A minibinder on the sheet face of a carboxypeptidase regulatory-like domain

The binder covered a sheet of beta strands and its bordering loops on a carboxypeptidase regulatory-like domain-containing protein from Amycolatopsis. This surface mixed small side chains, many of them threonines, with charged and aromatic ones. The 94-residue binder laid its first two helices across it.

Target sequence: MLFALEPTTPDAEILRMAGHREPAAAARGDEYTRSITFEGKNRTVVLTLTPSGEDTVRVDGWLAPPGALTVELRTGRGPLSTTSDERGRFAFDQVERGPVQLVVRDNGTTLTPSIVV

Starting binder: QKEVDRLVNMYISIFKALEKFLFKSDDDDPHSFEQVKSIFSSFRDFAVDPLKRVIKKRIKDKKERKAKVKKYKRKFKKILKDIEKKLKKKMKKQ

All structures and outcomes here were computed, not measured, and real binding may differ. Each candidate was compared with the parent sequence, meaning the best design up to that point.

Arg65Gln on the binder left predicted binding level with the parent sequence. Neither side chain at this third-helix position kept in touch with the target, so removing the charge had little to disturb. The swap was set aside.

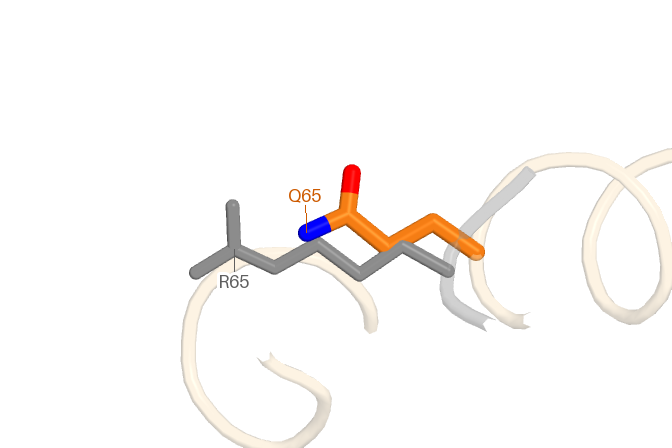
Arg65Gln, with no target residue near enough to draw; close-ups show the old side chain in gray, the new in orange and target residues in blue. The close-ups each come from a single predicted structure, whose polar contacts are dashed; the text follows the consensus of the predictions, so the two can differ.

The predicted outcome for Arg6Met/Phe21Trp was a gain, and both first-helix swaps were kept. Met6 rested on the target's Tyr32, as arginine had. Phe21 had lacked a steady partner, whereas Trp21 lay against the target's Asn42, Arg43, Ala64 and Pro65 and hydrogen-bonded to the Lys41 backbone. Tryptophan's larger ring and NH donor plausibly suited these loops, though the swaps were not tested separately.

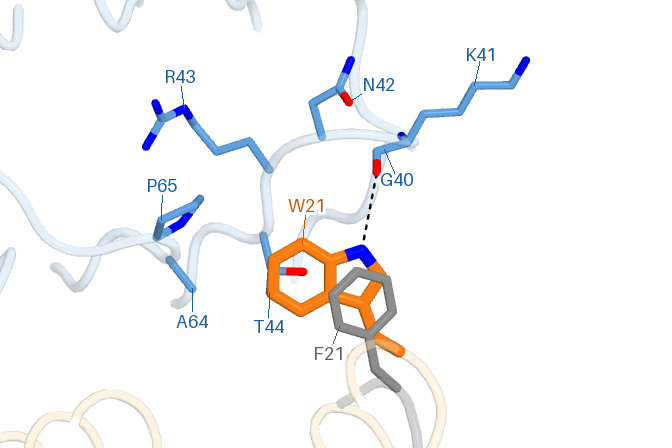
Phe21Trp beside the target's Lys41, Asn42, Arg43, Ala64 and Pro65.

With Lys2Tyr/Phe46Leu, the binder was expected to hold far less tightly, and the pair was rejected. Lys2 had only grazed the target's Tyr32, but Phe46, in the second helix, had nestled among the target's Val46, Asp60, Gly61, Trp62 and Arg89. The variant could not be placed reliably, so its contacts were unknown. Losing that well-surrounded ring seemed the likelier cause.

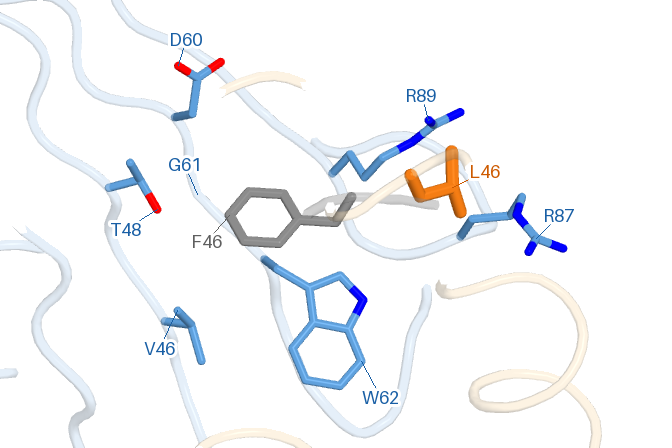
Phe46Leu laid onto the earlier design's pose, near the target's Val46, Asp60, Gly61, Trp62 and Arg89.

Glu3Leu/Lys57Arg tended to weaken modelled binding. Leu3 gave up glutamate's hydrogen bonds to the target's Thr33 and leaned on Ala26 and Glu31. At the end of the second helix, Arg57 traded lysine's hydrogen bond to the target's Glu31 backbone for a salt bridge with that residue. The binder's Trp21 also lost its backbone hydrogen bond. Blame was hard to assign, and neither swap was adopted.

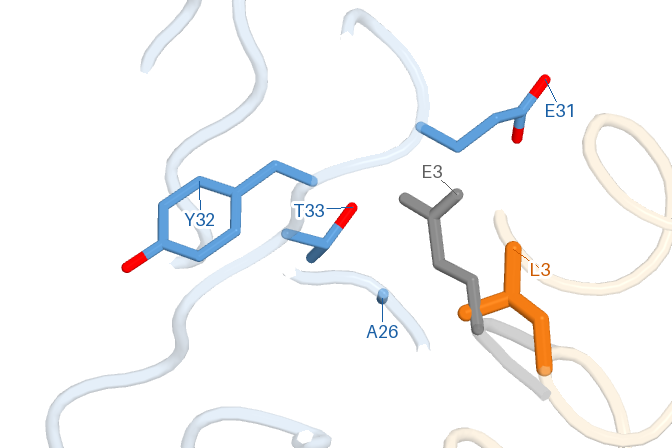
Glu3Leu with the target's Ala26, Glu31, Tyr32 and Thr33.

Next to the parent sequence, the Ile14Ala variant was predicted to bind better, and it took over. In the first helix, isoleucine had pressed on the target's Val46, while alanine merely brushed Thr37. The binder's Tyr11 gained contact with the target's Ser35, but some second-helix contacts disappeared. The contacts did not explain the gain; perhaps a smaller side chain let the helix settle more comfortably.

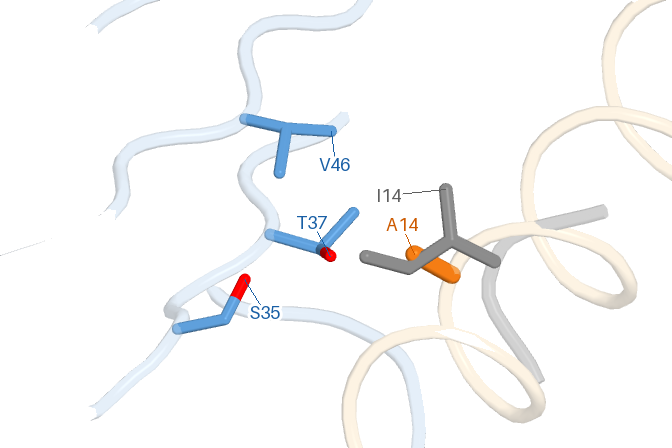
Ile14Ala near the target's Ser35, Thr37 and Val46.

Lys2Arg/Lys57Leu brought predicted binding down and was discarded. Arg2 found no lasting partner. Leu57, unable to donate a side-chain hydrogen bond, lost the link to the target's Glu31 backbone and scarcely reached Pro51. Both swaps tried at position 57 had now lost that link, suggesting it was useful, although each came with another change.

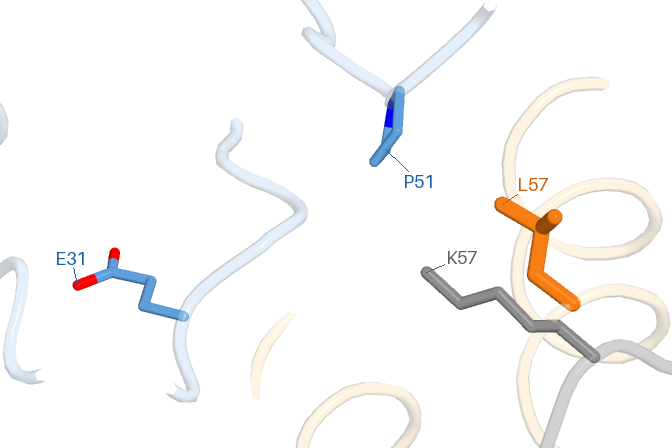
Lys57Leu with the target's Glu31 and Pro51.

For Asp45Ser/Phe46Leu, the computed outcome was a large loss, and the parent sequence stayed. Serine removed the charge that had paired the binder's Asp45 with the target's Arg87, and leucine again replaced the ring beside the target's Trp62. No trustworthy arrangement emerged. Phe46Leu was common to both such failures, which strengthened suspicion without isolating it.

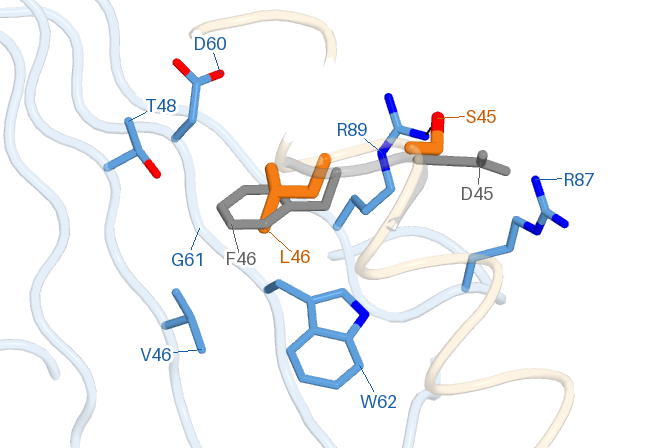
Asp45Ser/Phe46Leu with the target's Asp60, Gly61, Trp62, Arg87 and Arg89.

With Arg58Asp, the binder appeared in the model to hold just as tightly. Its second-helix arginine had only skimmed the target's Glu31 and Tyr32, and aspartate made no steady contact. Even a charge reversal seemed tolerable at this edge, but it was not retained.

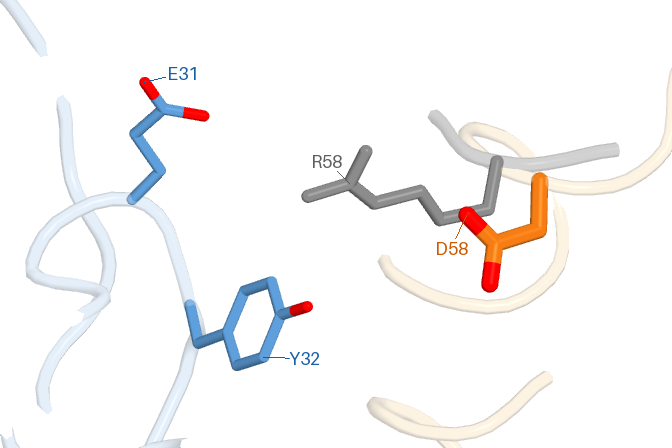
The binder's Arg58Asp near the target's Glu31 and Tyr32.

Glu3Lys/Asp49Phe tended to worsen predicted binding and was dropped. Lys3 stayed against the target's Tyr32 but lost the hydrogen bonds to Thr33. In the second helix, Phe49 hardly met the target's Arg89, like aspartate before it. Removing a negative charge near that arginine may have cost something, but the two effects could not be separated.

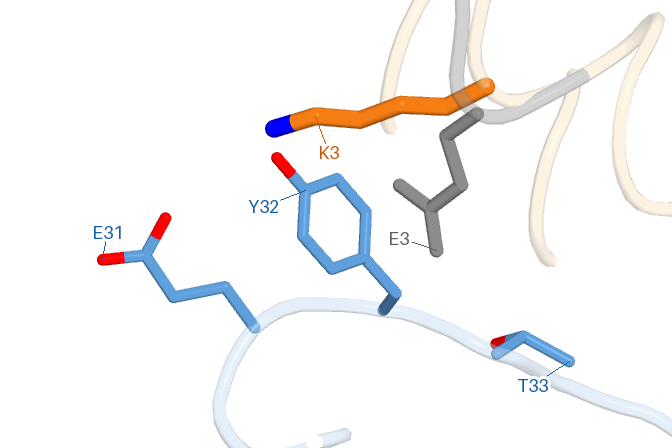
Glu3Lys with the target's Glu31, Tyr32 and Thr33.

Against the parent sequence, the Leu7Thr/Tyr11Asp variant was predicted to bind far worse, and it was abandoned. In the first helix, Leu7 had covered the target's Thr33, while Tyr11 lay on Ser35 and hydrogen-bonded to Thr48. Neither replacement kept a steady contact. These shorter, more polar side chains probably could not reach and cover the strands.

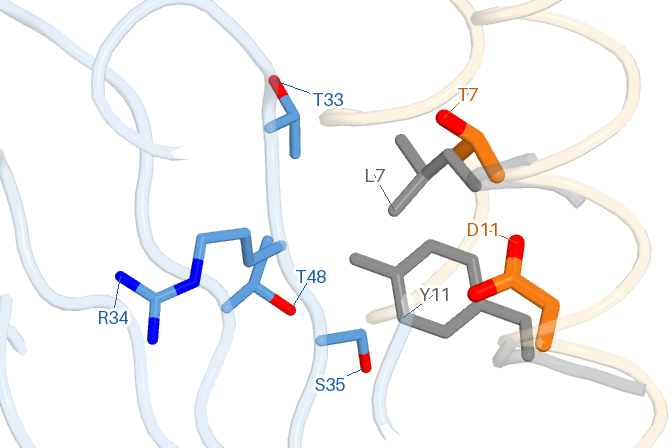
Leu7Thr/Tyr11Asp with the target's Thr33, Arg34, Ser35 and Thr48.

Ala17Val/Pro30Lys pushed predicted binding up, and both swaps were carried forward. The binder's Ala17, in the first helix, had barely reached the target's Thr37 and Glu39; valine sat against both, and against the target's Ala18. Its extra methyl groups probably filled a gap. Binder loop position 30 had no steady contact before or after, though an indirect contribution remained possible.

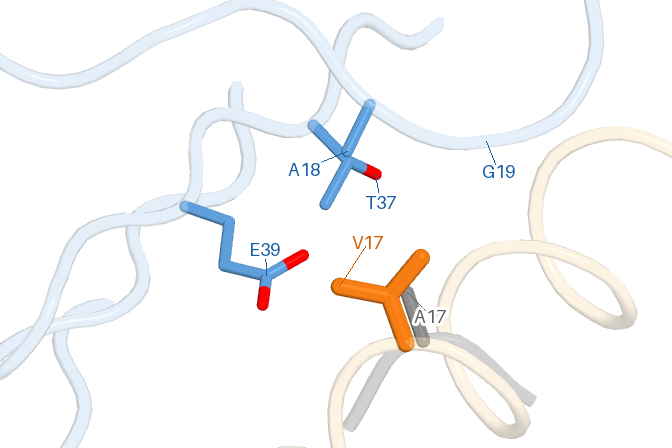
Ala17Val with the target's Ala18, Gly19, Thr37 and Glu39.

The modelled outcome for Phe46Asn/Arg53Tyr was a large loss, so the pair was rejected. Asparagine put a small polar group in place of the ring beside the target's Trp62. Tyrosine removed the second-helix arginine that had formed a salt bridge with the target's Asp60 and a hydrogen bond with Thr50. The variant had no dependable placement, and either change could have contributed.

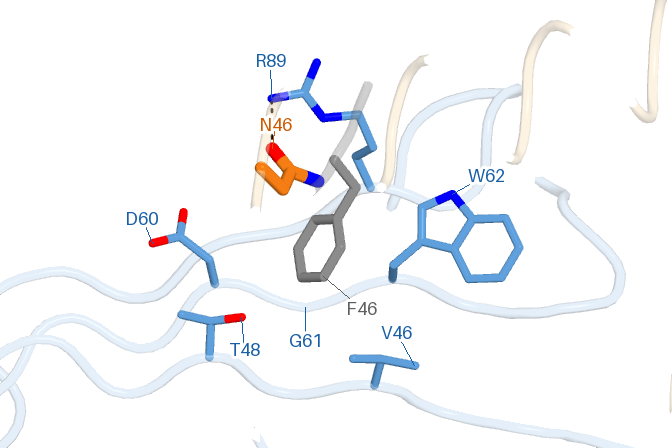
Phe46Asn with the target's Val46, Asp60, Gly61, Trp62 and Arg89.

With Ser13Asn/Arg74Lys, the binder was expected to hold about as tightly, and the parent sequence stood. Ser13, in the first helix, had touched the target's His20 and hydrogen-bonded to its backbone; asparagine rested on Gly19 instead. Binder position 74, in the third helix, stayed clear of the target. The serine's bond therefore seemed dispensable.

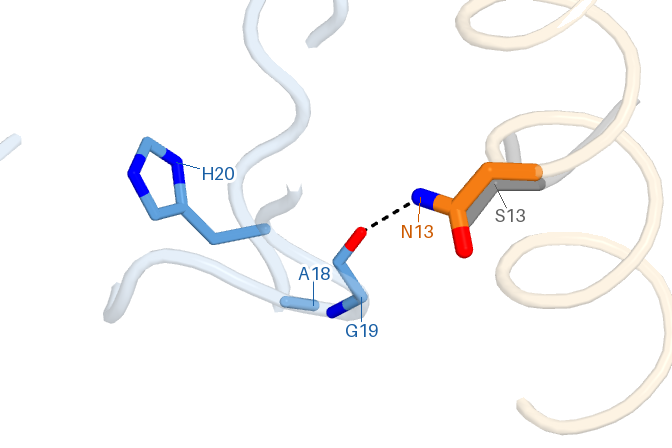
Ser13Asn beside the target's Ala18, Gly19 and His20.

Phe46Met tended to weaken predicted binding and was not kept. Methionine still met the target's Trp62 and Arg89 but lost Val46, Asp60 and Gly61. This lone swap isolated the position. Glycine has no side chain and leaves a shallow hollow, which a flat ring probably covered better than a flexible chain. That reading also fitted the leucine and asparagine candidates.

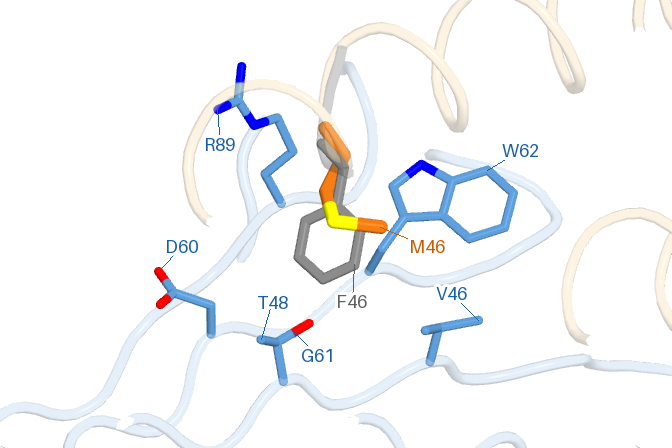
Phe46Met with the target's Val46, Asp60, Gly61, Trp62 and Arg89.

Beside the parent sequence, the Lys89Ala variant was predicted to bind about equally well and was passed over. Neither residue at this third-helix position engaged the target. The binder's Arg53 lost its hydrogen bond to the target's Thr50 at no evident cost.

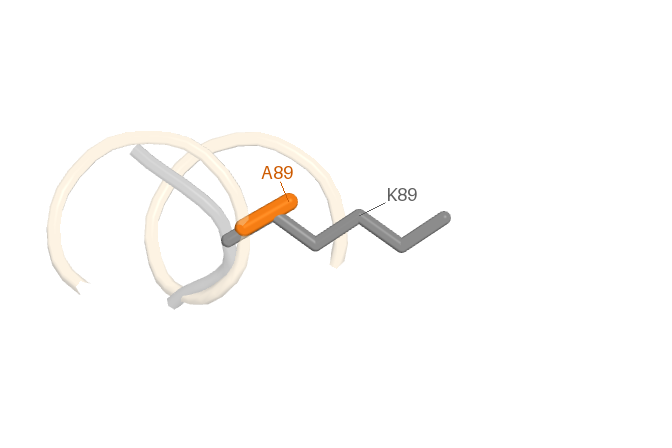
The binder's Lys89Ala, with no target residue near enough to draw.

Lys2Phe/Asp45Glu left computed binding flat, and neither swap was taken up. Phe2 settled on the target's Tyr32, and Glu45 preserved the salt bridge to the target's Arg87. Either acid apparently served there, while the added aromatic contact at the binder's tip brought no clear benefit.

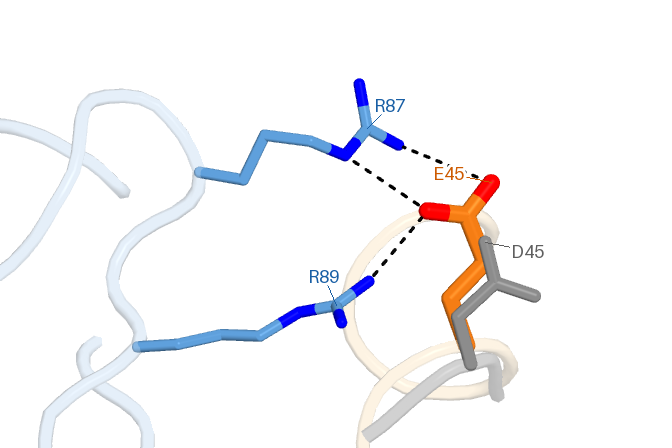
Asp45Glu with the target's Arg87 and Arg89.

The predicted outcome for Glu3Leu/Pro50Met was a gain, making this candidate the parent sequence. Leu3 lay on the target's Tyr32 without glutamate's hydrogen bonds to Thr33, so those bonds were evidently not essential. Met50 kept proline's contact with the target's Thr48 and also reached Asp60. Replacing proline may have steadied the second helix too, by restoring a backbone NH. Since Glu3Leu had earlier been part of a loss, Met50 was the likelier contributor, though it was never tested alone.

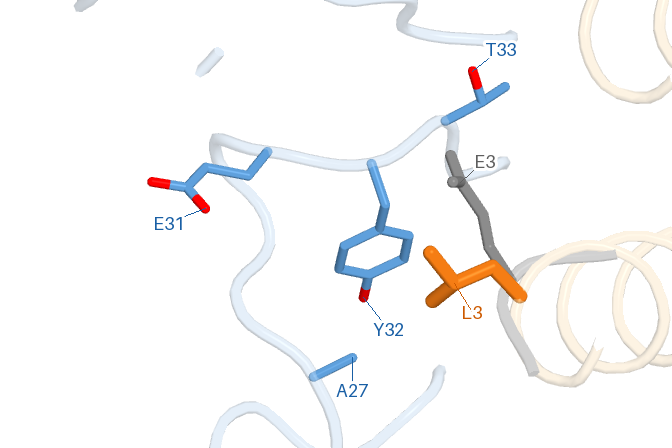
Glu3Leu with the target's Ala27, Glu31, Tyr32 and Thr33.

With Met10Gln/Ile39Thr, the binder appeared in the model to hold just as tightly, and the pair was left out. In the first helix, Gln10 lost methionine's contacts with the target's Glu22 and Arg34 but stayed on Ser35 and hydrogen-bonded to its backbone. In the second, Thr39 touched the target's Trp62 and Pro66, as isoleucine had. The new bond may have offset the lost packing.

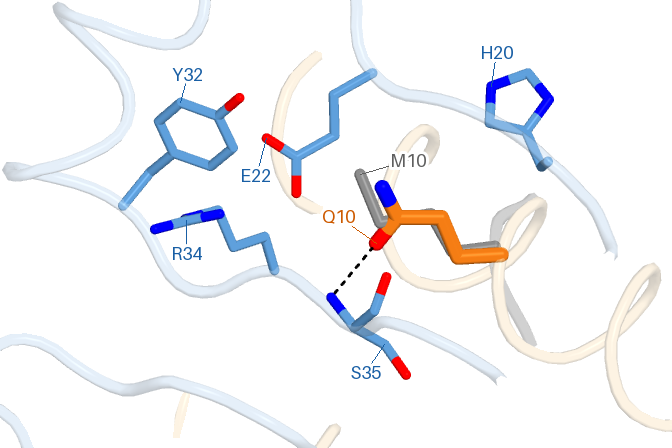
Met10Gln with the target's His20, Glu22, Tyr32, Arg34 and Ser35.

The best design overall carried Glu3Leu/Arg6Met/Ile14Ala/Ala17Val/Phe21Trp/Pro30Lys/Pro50Met. It was predicted to bind far better than the starting design, with a confidently modelled interface. In that model, the binder's Lys30 hydrogen-bonded to the target's Asn42, and its Asp49 formed a salt bridge with the target's Arg89.

Final binder: QKLVDMLVNMYISAFKVLEKWLFKSDDDDKHSFEQVKSIFSSFRDFAVDMLKRVIKKRIKDKKERKAKVKKYKRKFKKILKDIEKKLKKKMKKQ

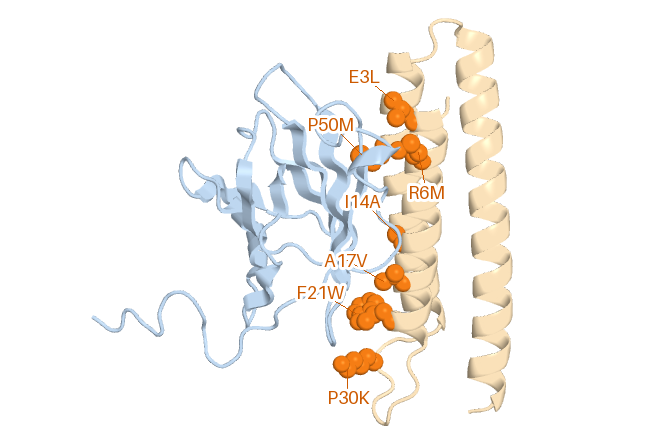
The whole final complex, with the target in pale blue, the binder in pale orange and side chains that differ from the start as orange spheres.

For this target, the predictions favored phenylalanine at binder position 46, over the target's Gly61 and beside Trp62. They also favored keeping the binder's Leu7 and Tyr11 on the strands, and a small residue, alanine, at 14. On evidence from paired swaps, they favored tryptophan at 21 against the target's loops, valine at 17 over the target's Thr37, and methionine at 50 over the target's Thr48.

Among charged binder positions, the predictions supported keeping Arg53 opposite the target's Asp60, acids at 45 and 49 near the target's arginines, and lysine at 57, although none was tested alone. The changes to avoid were replacing the ring at 46 with a nonaromatic side chain, putting short polar residues at both 7 and 11, and restoring isoleucine's bulk at 14. Swaps in the third helix, away from the target, made little predicted difference.